Side-chain swaps in a minibinder against RelE

A phenylalanine on a strand near the N terminus marks this site on the addiction module toxin RelE, from the Microgenomates group. Beside it, helices present both hydrophobic and charged side chains. The binder has 64 residues and meets this surface with two helices and the loop between them. All structures and binding outcomes here are computed, and none comes from an assay.

Target sequence: MFKVIFYTPFGKTSPVEKYLYSLNLKQEAKVTRALGYLKEYGISKSILNLRKVAGTPFWELRILGKDNIRVICASIARSEIIVLHIFIKKQRKTPVKELNIAMKRYKTAVDR

Starting binder: QEEEEEFDLKELEEFLEEAKEMLERLDDDDESESSSVRTFEDHLRRMAKRRERRLRARRERERQ

Folding the sequences together gives this model.
């Protein structure tokens, strides 16, 4: 199994966890189930809805269903995965804004 | 998304049971040794508690 953590700024709550809390029950369940697969398999081809984001250390997990929810995550150590950002994709392409949020959080996490 | 329909009681019960089953599989290996890092297990524990409260409140409303 892998350790799955949420981006957590020092001394504060996790904005990723807070966003999860804001979802409705069905959405939260779907995201939670998908994160359970990350814990069991890690960043792996066994997870069908996981794709590498070209040019970044990130992987994008597509949450099944009509809600277009995306989870951005990365490996930060052997057997450790950080969830950096969760958002609803309103267009076919992942907006650069969402990737910039994940990158800022990633740099903060790996620097400290 | 205020427009999504509210789940029925069976769906709420199923979601809560799923969360509890996930927690049983984790073995608590993911517990943070400090309170500064949030883990998936922490999320599951909080989610289960929130769902229990919501299910209890929903059952109370539907007795009316």
């Amino acid at each position: 199994m892998f350790k799955v953590i949420f981006y957590t700024p020092f001394g504060k709550t996790s904005p990723v966890e807070k966003y999860l809390y804001s979802l409705n029950l069905k959405q939260e369940a779907k995201v939670t189930r998908a994160l359970g697969y990350l814990k069991e398999y890690g960043i792996s081809k066994s997870i069908l809805n996981l794709r590498k984001v070209a040019g970044t250390p990130f992987w994008e997990l597509r949450i099944l269903g009509k809600d277009n929810i995306r989870v951005i995550c990365a490996s930060i150590a052997r057997s450790e995965i950080i969830v950096l950002h969760i958002f609803i994709k309103k267009q076919r392409k992942t907006p650069v804004k969402e990737l910039n949020i994940a990158m800022k959080r990633y740099k903060t996490a790996v620097d400290r | 998304q205020e427009e999504e329909e509210e789940f029925d009681l069976k769906e709420l019960e199923e979601f809560l049971e799923e969360a509890k089953e996930m927690l049983e599989r984790l073995d608590d290996d993911d517990e943070s040794e400090s309170s500064s890092v949030r883990t998936f297990e922490d999320h599951l524990r909080r989610m289960a508690k929130r769902r229990e409260r919501r299910l209890r409140a929903r059952r109370e409303r539907e007795r009316q």

Each variant is compared with the reference, the best design up to that point. Swapped residues belong to the binder, and the partners they contact belong to the target.

(1) R38E/R46E/R50N replaces loop Arg38 and second-helix Arg46, which form salt bridges with target Glu17, and Arg50, which pairs with Glu28 and rests on Tyr21. With these swaps, the complex is predicted to be far less stable. No reliable pose emerges, probably because an acidic patch loses its positive partners and faces new carboxylates.

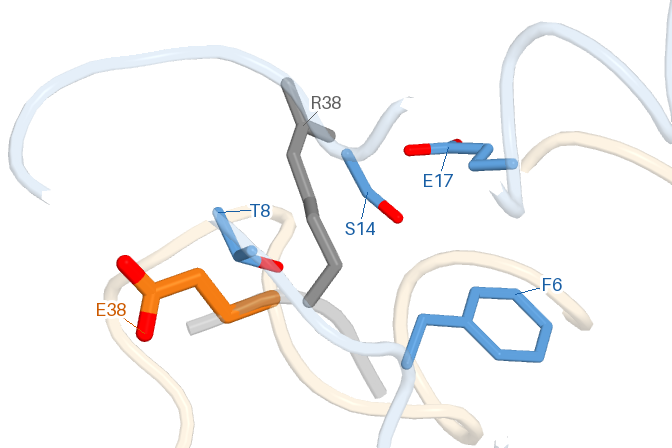
Binder swap R38E beside target Phe6, Thr8, Ser14 and Glu17, with the old side chain gray, the new one orange and target residues blue. These views use one predicted model apiece and draw its polar contacts as dashes; only those that persist from model to model count as bonds in the text.

(2) L26I/E31Q/H43Y alters loop Leu26, against target Lys39; Glu31, without a steady partner; and second-helix His43, which touches Phe6, Leu20 and Glu28 and hydrogen-bonds to Thr32. The binder is expected to bind more tightly, and becomes the reference. Ile26 keeps Lys39, and Gln31 stays free. Tyr43 extends the packing to Glu17 and Tyr21 and hydrogen-bonds to Glu28 and Thr32. A longer, hydroxyl-tipped ring plausibly suits this partly polar pocket, although its contribution is not isolated.

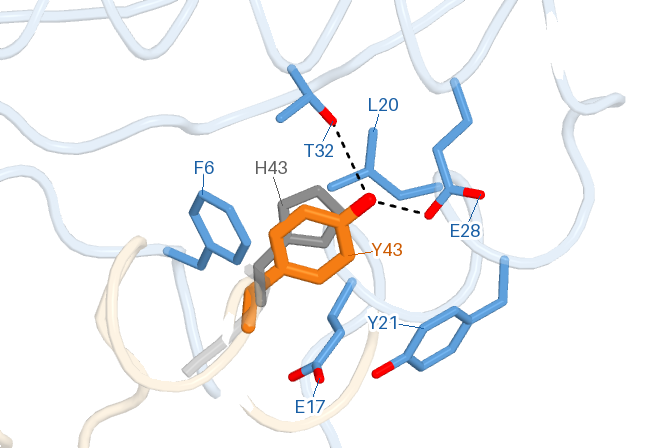
H43Y among target Phe6, Glu17, Leu20, Tyr21, Glu28 and Thr32.

(3) R25A/D30E/F40W changes Arg25, on target Met1; Asp30, which touches Lys3 and pairs with Lys39; and Phe40, which opens the second helix and lies among Val4, Phe6, Thr32, Leu35 and Gly36. The swaps yield a weaker predicted binder. Ala25 only grazes Met1, and Glu30 keeps Lys39 but loses Lys3. Trp40 adds contacts, including a hydrogen bond to the Thr32 backbone, while binder Met22 and Tyr43 lose interactions with Thr32. The larger ring may crowd its neighbours.

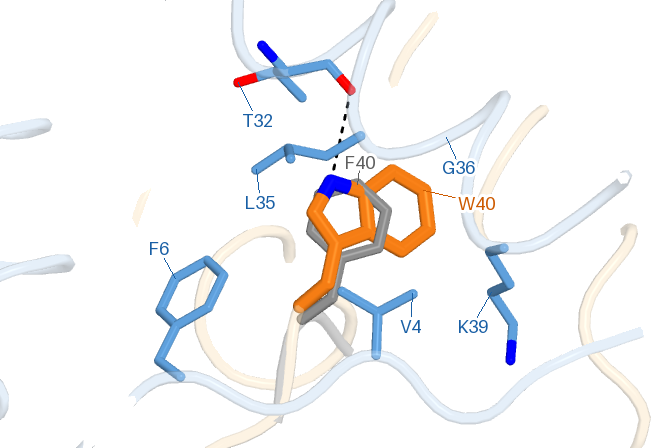
F40W with target Val4, Phe6, Thr32, Leu35, Gly36 and Lys39.

(4) S36Y/Y43R replaces loop Ser36, which brushes target Thr8, and Tyr43, in the pocket between Phe6 and Glu28. Introduced into the reference, the pair greatly loosens modelled binding. The binder cannot be placed with confidence. Despite the nearby glutamates, arginine may be a poor substitute for a flat ring, though bulk at position 36 could also interfere.

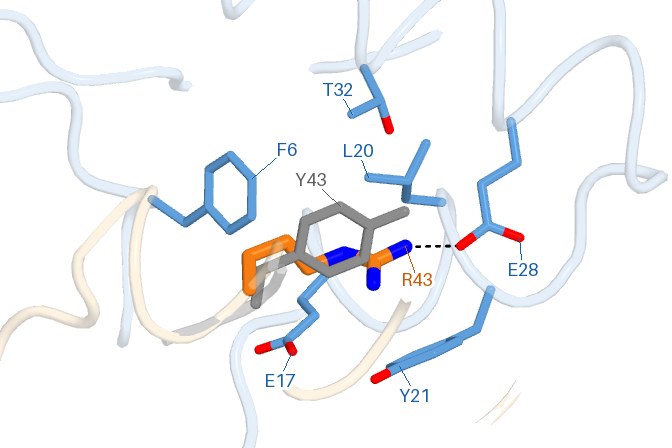
Y43R near target Phe6, Glu17, Leu20, Tyr21, Glu28 and Thr32.

(5) F7D/D8E/F40P alters first-helix Phe7, on target Lys26; Asp8, at the edge of Leu25; and Phe40, whose backbone hydrogen-bonds to Val4. The resulting complex is predicted to be much less stable, and has no dependable pose. Proline lacks both an aromatic ring and an amide hydrogen, so it probably undermines packing and backbone pairing together.

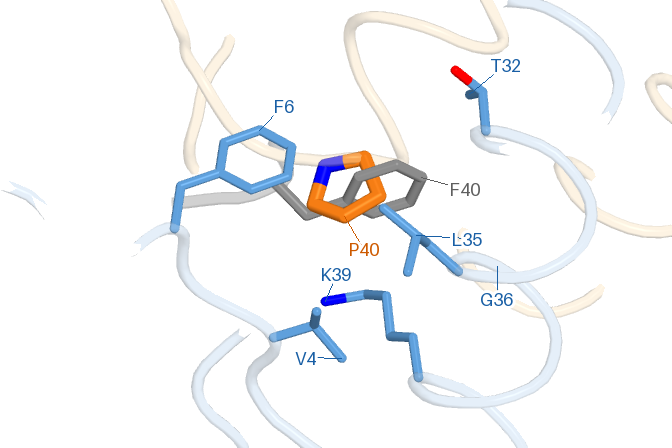
F40P near target Val4, Phe6, Thr32, Leu35, Gly36 and Lys39.

(6) S36P/R38D/M47A changes Ser36, near target Thr8; Arg38, which touches Thr8 and pairs with Glu17; and Met47, loosely against Tyr21 and Glu28. Binding is expected to be less tight. Pro36 and Ala47 make only marginal contacts. Asp38 retains the backbone hydrogen bond to Phe6 but brings negative charge close to Glu17, a likely source of repulsion.

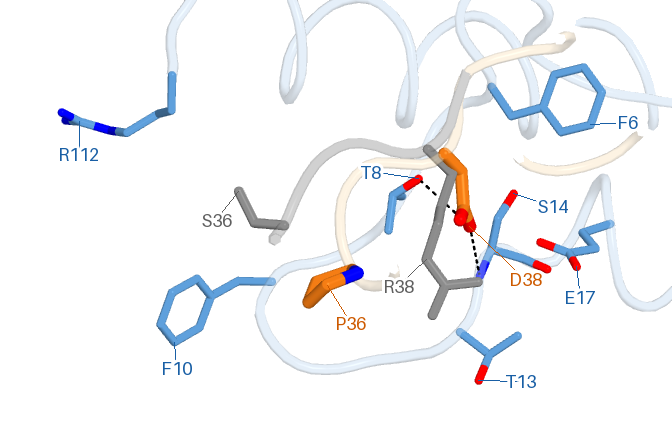
R38D and S36P with target Phe6, Thr8, Ser14 and Glu17.

(7) I26L/M47F replaces Ile26, on target Lys39, and Met47, at the fringe of Tyr21 and Glu28. The pair leaves a weaker binder in the prediction. Leu26 adds Met1 and Phe47 settles against Glu28, but binder Tyr43 loses its hydrogen bond to Thr32, and Arg38 its packing on Thr8. These losses may outweigh the added packing.

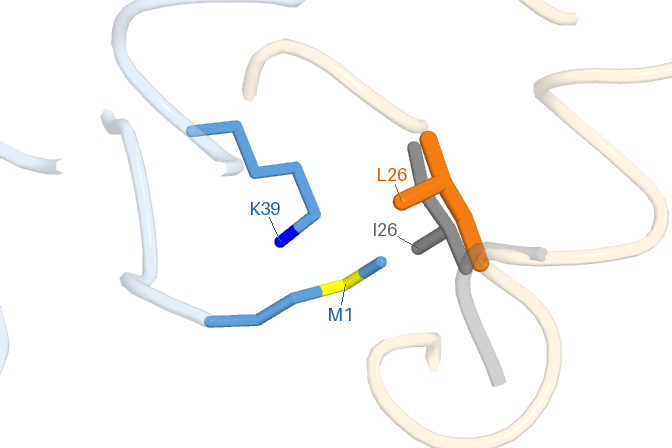
I26L beside target Met1 and Lys39.

(8) D8Y/D42G changes Asp8, which hardly reaches target Leu25, and second-helix Asp42, which has no steady partner. The swaps tighten computed binding and are carried forward. Tyr8 now lies against Leu25, while Gly42 makes no lasting contact. A ring should cover leucine better than a carboxylate does, though removing negative charge may also help.

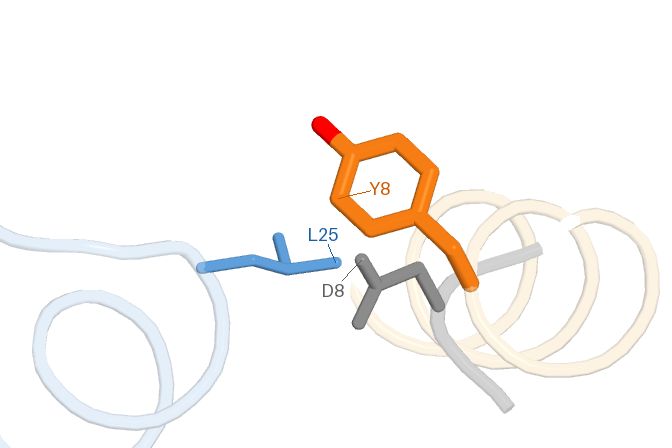
D8Y beside target Leu25.

(9) L12F/R46V replaces first-helix Leu12, also on target Leu25, and Arg46, paired with Glu17. The complex is predicted to be far less stable, with no trustworthy pose. Valine cannot form the salt bridge and is a poor helix former, while phenylalanine may be too large at position 12. Either could be responsible.

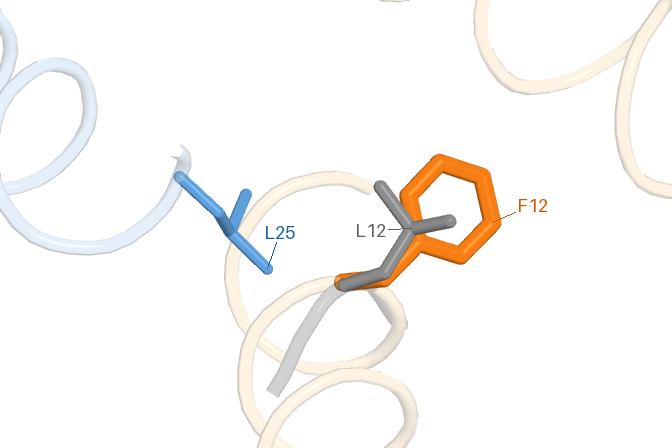
L12F beside target Leu25, with the variant laid onto the earlier design's pose.

(10) R38E/Y43H alters Arg38, paired with target Glu17, and Tyr43, hydrogen-bonded to Glu28 and Thr32. The binder is expected to bind much less tightly. Glu38 keeps its backbone bonds to Phe6 and Thr8 but sets like charge near Glu17. His43 hydrogen-bonds to Glu17 and no longer reaches Glu28 or Thr32. Repulsion and a less well filled pocket probably combine.

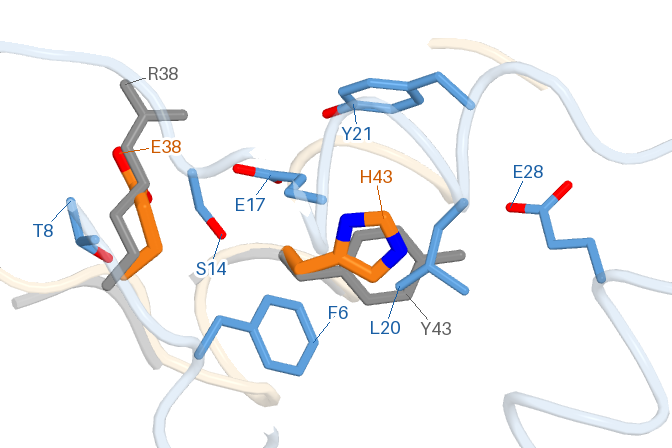
Y43H and R38E with target Phe6, Thr8, Glu17, Leu20, Tyr21 and Glu28.

(11) F15M/Y43D replaces first-helix Phe15, which covers target Leu25, Glu28, Ala29 and Thr32, and the pocket residue Tyr43. The swaps give a far weaker predicted binder that finds no convincing pose. Aromatic packing is likely lost on each helix, and Asp43 would place a charge between target Glu17 and Glu28.

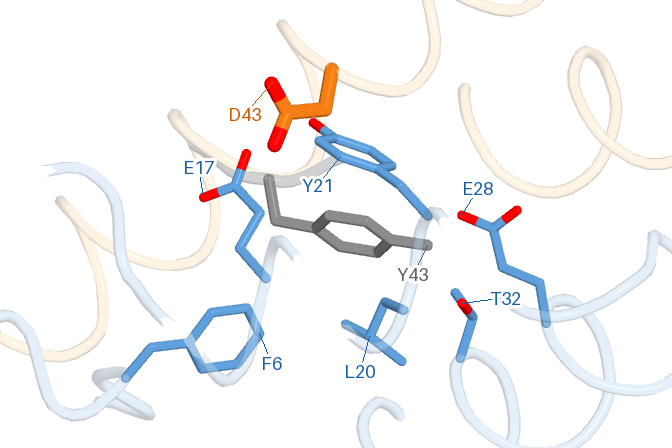
Y43D among target Phe6, Glu17, Leu20, Tyr21, Glu28 and Thr32, overlaid on the earlier design's pose.

(12) F15Y/F40E changes Phe15, on the target helix bearing Leu25 and Ala29, and Phe40, among Val4, Phe6 and Leu35. Built into the reference, the pair sharply loosens modelled binding, and the pose becomes uncertain. Burying a carboxylate in that hydrophobic pocket is probably the larger cost.

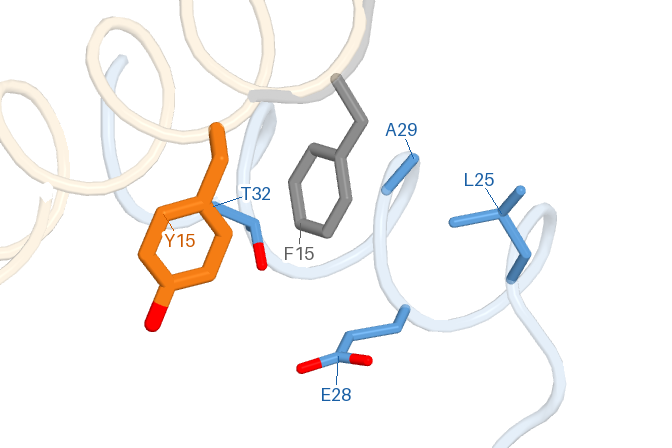
F15Y near target Leu25, Glu28, Ala29 and Thr32, overlaid on the earlier design's pose.

(13) M22F/Y43F alters first-helix Met22, on target Thr32, and Tyr43, hydrogen-bonded to Glu28 and Thr32. The complex is predicted to be much less stable. Phe22 shifts to Gly36 and Lys39. Phe43 still contacts Phe6, Glu17, Leu20 and Tyr21, but forms no hydrogen bonds. The tyrosine hydroxyl therefore appears important, although the change at position 22 may share the cost.

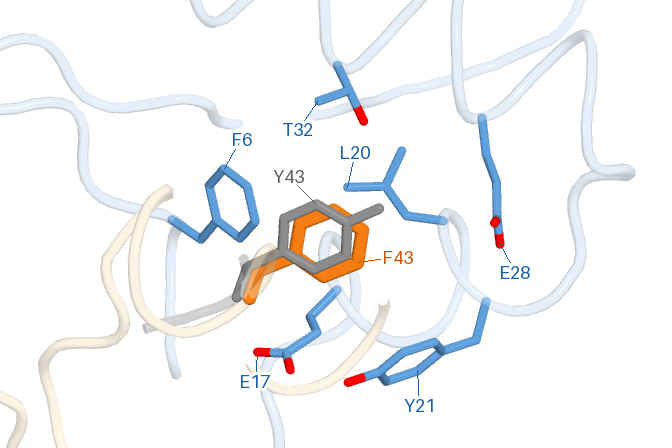
Y43F among target Phe6, Glu17, Leu20, Tyr21, Glu28 and Thr32.

(14) F15Y/R51W replaces Phe15, packed from target Leu25 to Thr32, and second-helix Arg51, paired with Glu28. Binding is expected to be less tight. Tyr15 trades packing on Thr32 for a hydrogen bond, Trp51 moves onto Leu25, and binder Arg50 takes up Glu28. These contacts do not clearly explain the decline, but its milder size points to F40E as a major burden in variant 12.

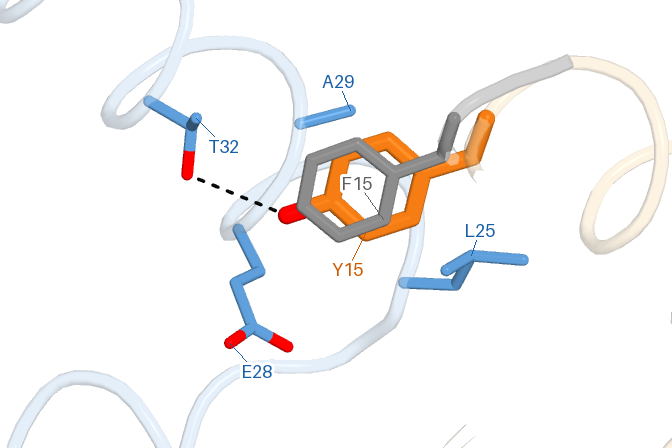
F15Y with target Leu25, Glu28, Ala29 and Thr32.

(15) E41P/R54F changes second-helix Glu41 and Arg54, neither in steady contact with the target. The swaps make a stronger predicted binder, which becomes the reference. Pro41 skims Val4 and Lys39, and Phe54 has no lasting partner. Nearby, binder Phe40 gains packing on Lys39, and Arg38 on Ser14. Proline suits the first turn of a helix and may steady this segment, but direct contacts explain little.

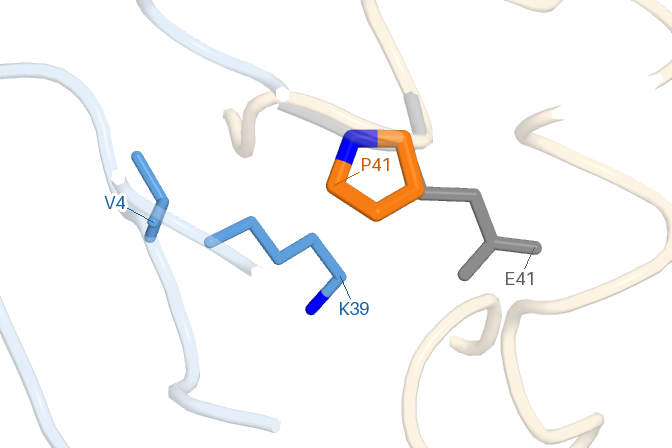
E41P near target Val4 and Lys39.

(16) E5L/T39S alters first-helix Glu5, without a steady partner, and loop Thr39, lightly against target Val4, Ile5 and Phe6. Modelled binding is essentially preserved, and the reference stands. Leu5 remains free and Ser39 rests on Ile5, suggesting that neither original side chain contributes much.

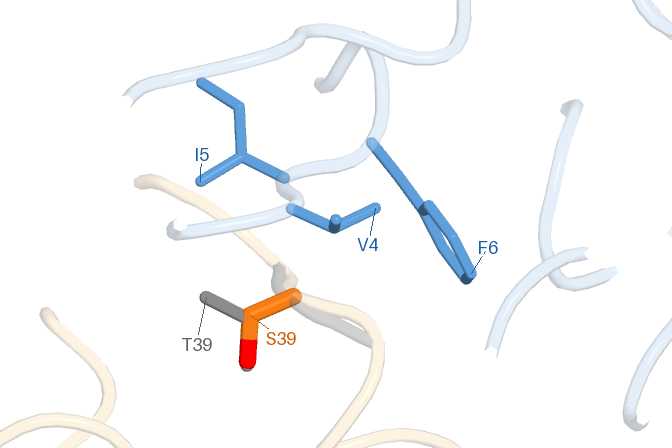
T39S beside target Val4, Ile5 and Phe6.

(17) R38N/M47A replaces Met47, on target Tyr21, and Arg38, which hydrogen-bonds to Phe6, Thr8 and Lys12, packs on Thr13 and Ser14, and pairs with Glu17. The complex is predicted to be less stable. Ala47 still meets Tyr21, but Asn38 retains only the backbone bond to Phe6. Avoiding repulsion seems insufficient here: arginine's reach and charge probably help, though M47A again accompanies the loss.

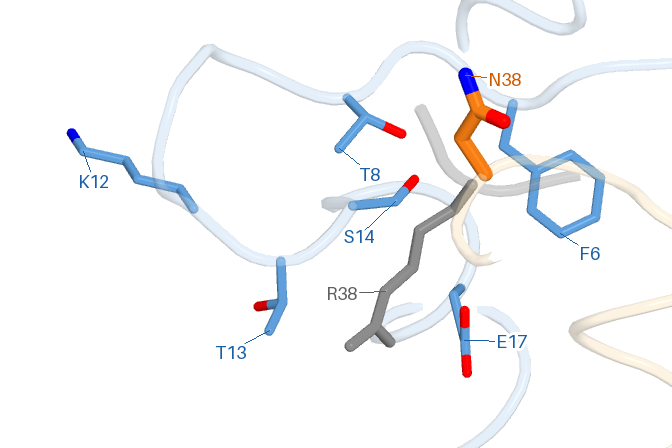
R38N with target Phe6, Thr8, Lys12, Thr13, Ser14 and Glu17.

(18) E6K/R51Q changes first-helix Glu6, which has no steady partner, and Arg51, paired with target Glu28. The binder is expected to bind about as tightly, so the reference is unchanged. Neither new residue makes a lasting contact, which suggests that this salt bridge is dispensable.

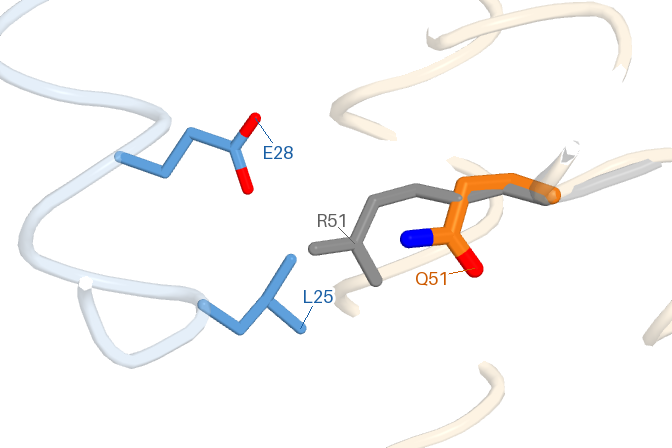
R51Q near target Leu25 and Glu28.

The best design is variant 15, carrying D8Y/L26I/E31Q/E41P/D42G/H43Y/R54F. It is predicted to bind far better than the starting binder, with a confidently modelled interface.

Final binder: QEEEEEFYLKELEEFLEEAKEMLERIDDDDQSESSSVRTFPGYLRRMAKRRERFLRARRERERQ

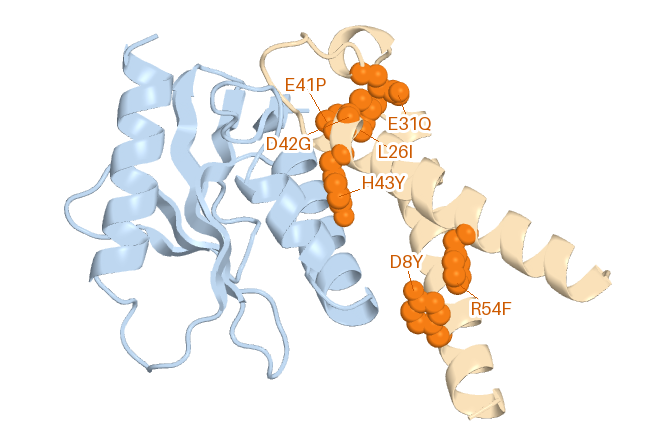
The final complex, with the target pale blue, the binder pale orange and side chains that differ from the start as orange spheres.

Because the swaps come in groups, the preferences at single positions are inferred. The predictions favor a binder built around Phe40, in the hydrophobic pocket of target Val4, Phe6 and Leu35, and Tyr43, whose ring packs on Phe6, Leu20 and Tyr21 while its hydroxyl reaches Glu28 and Thr32. The backbone at binder positions 38 and 40 pairs with the target strand, possibly steadied by Pro41. Target Glu17 is best met by long, positive side chains, Arg38 and Arg46. On the first helix, binder Tyr8, Leu12, Phe15 and Met22 provide hydrophobic cover from target Leu25 to Thr32. Binder positions 5, 6, 39 and 51 tolerate the mild or peripheral swaps of variants 16 and 18. The predictions disfavor acidic residues near Glu17, charge in either aromatic pocket, proline at position 40, loss of the Tyr43 hydroxyl, and larger rings in place of side chains that already fit.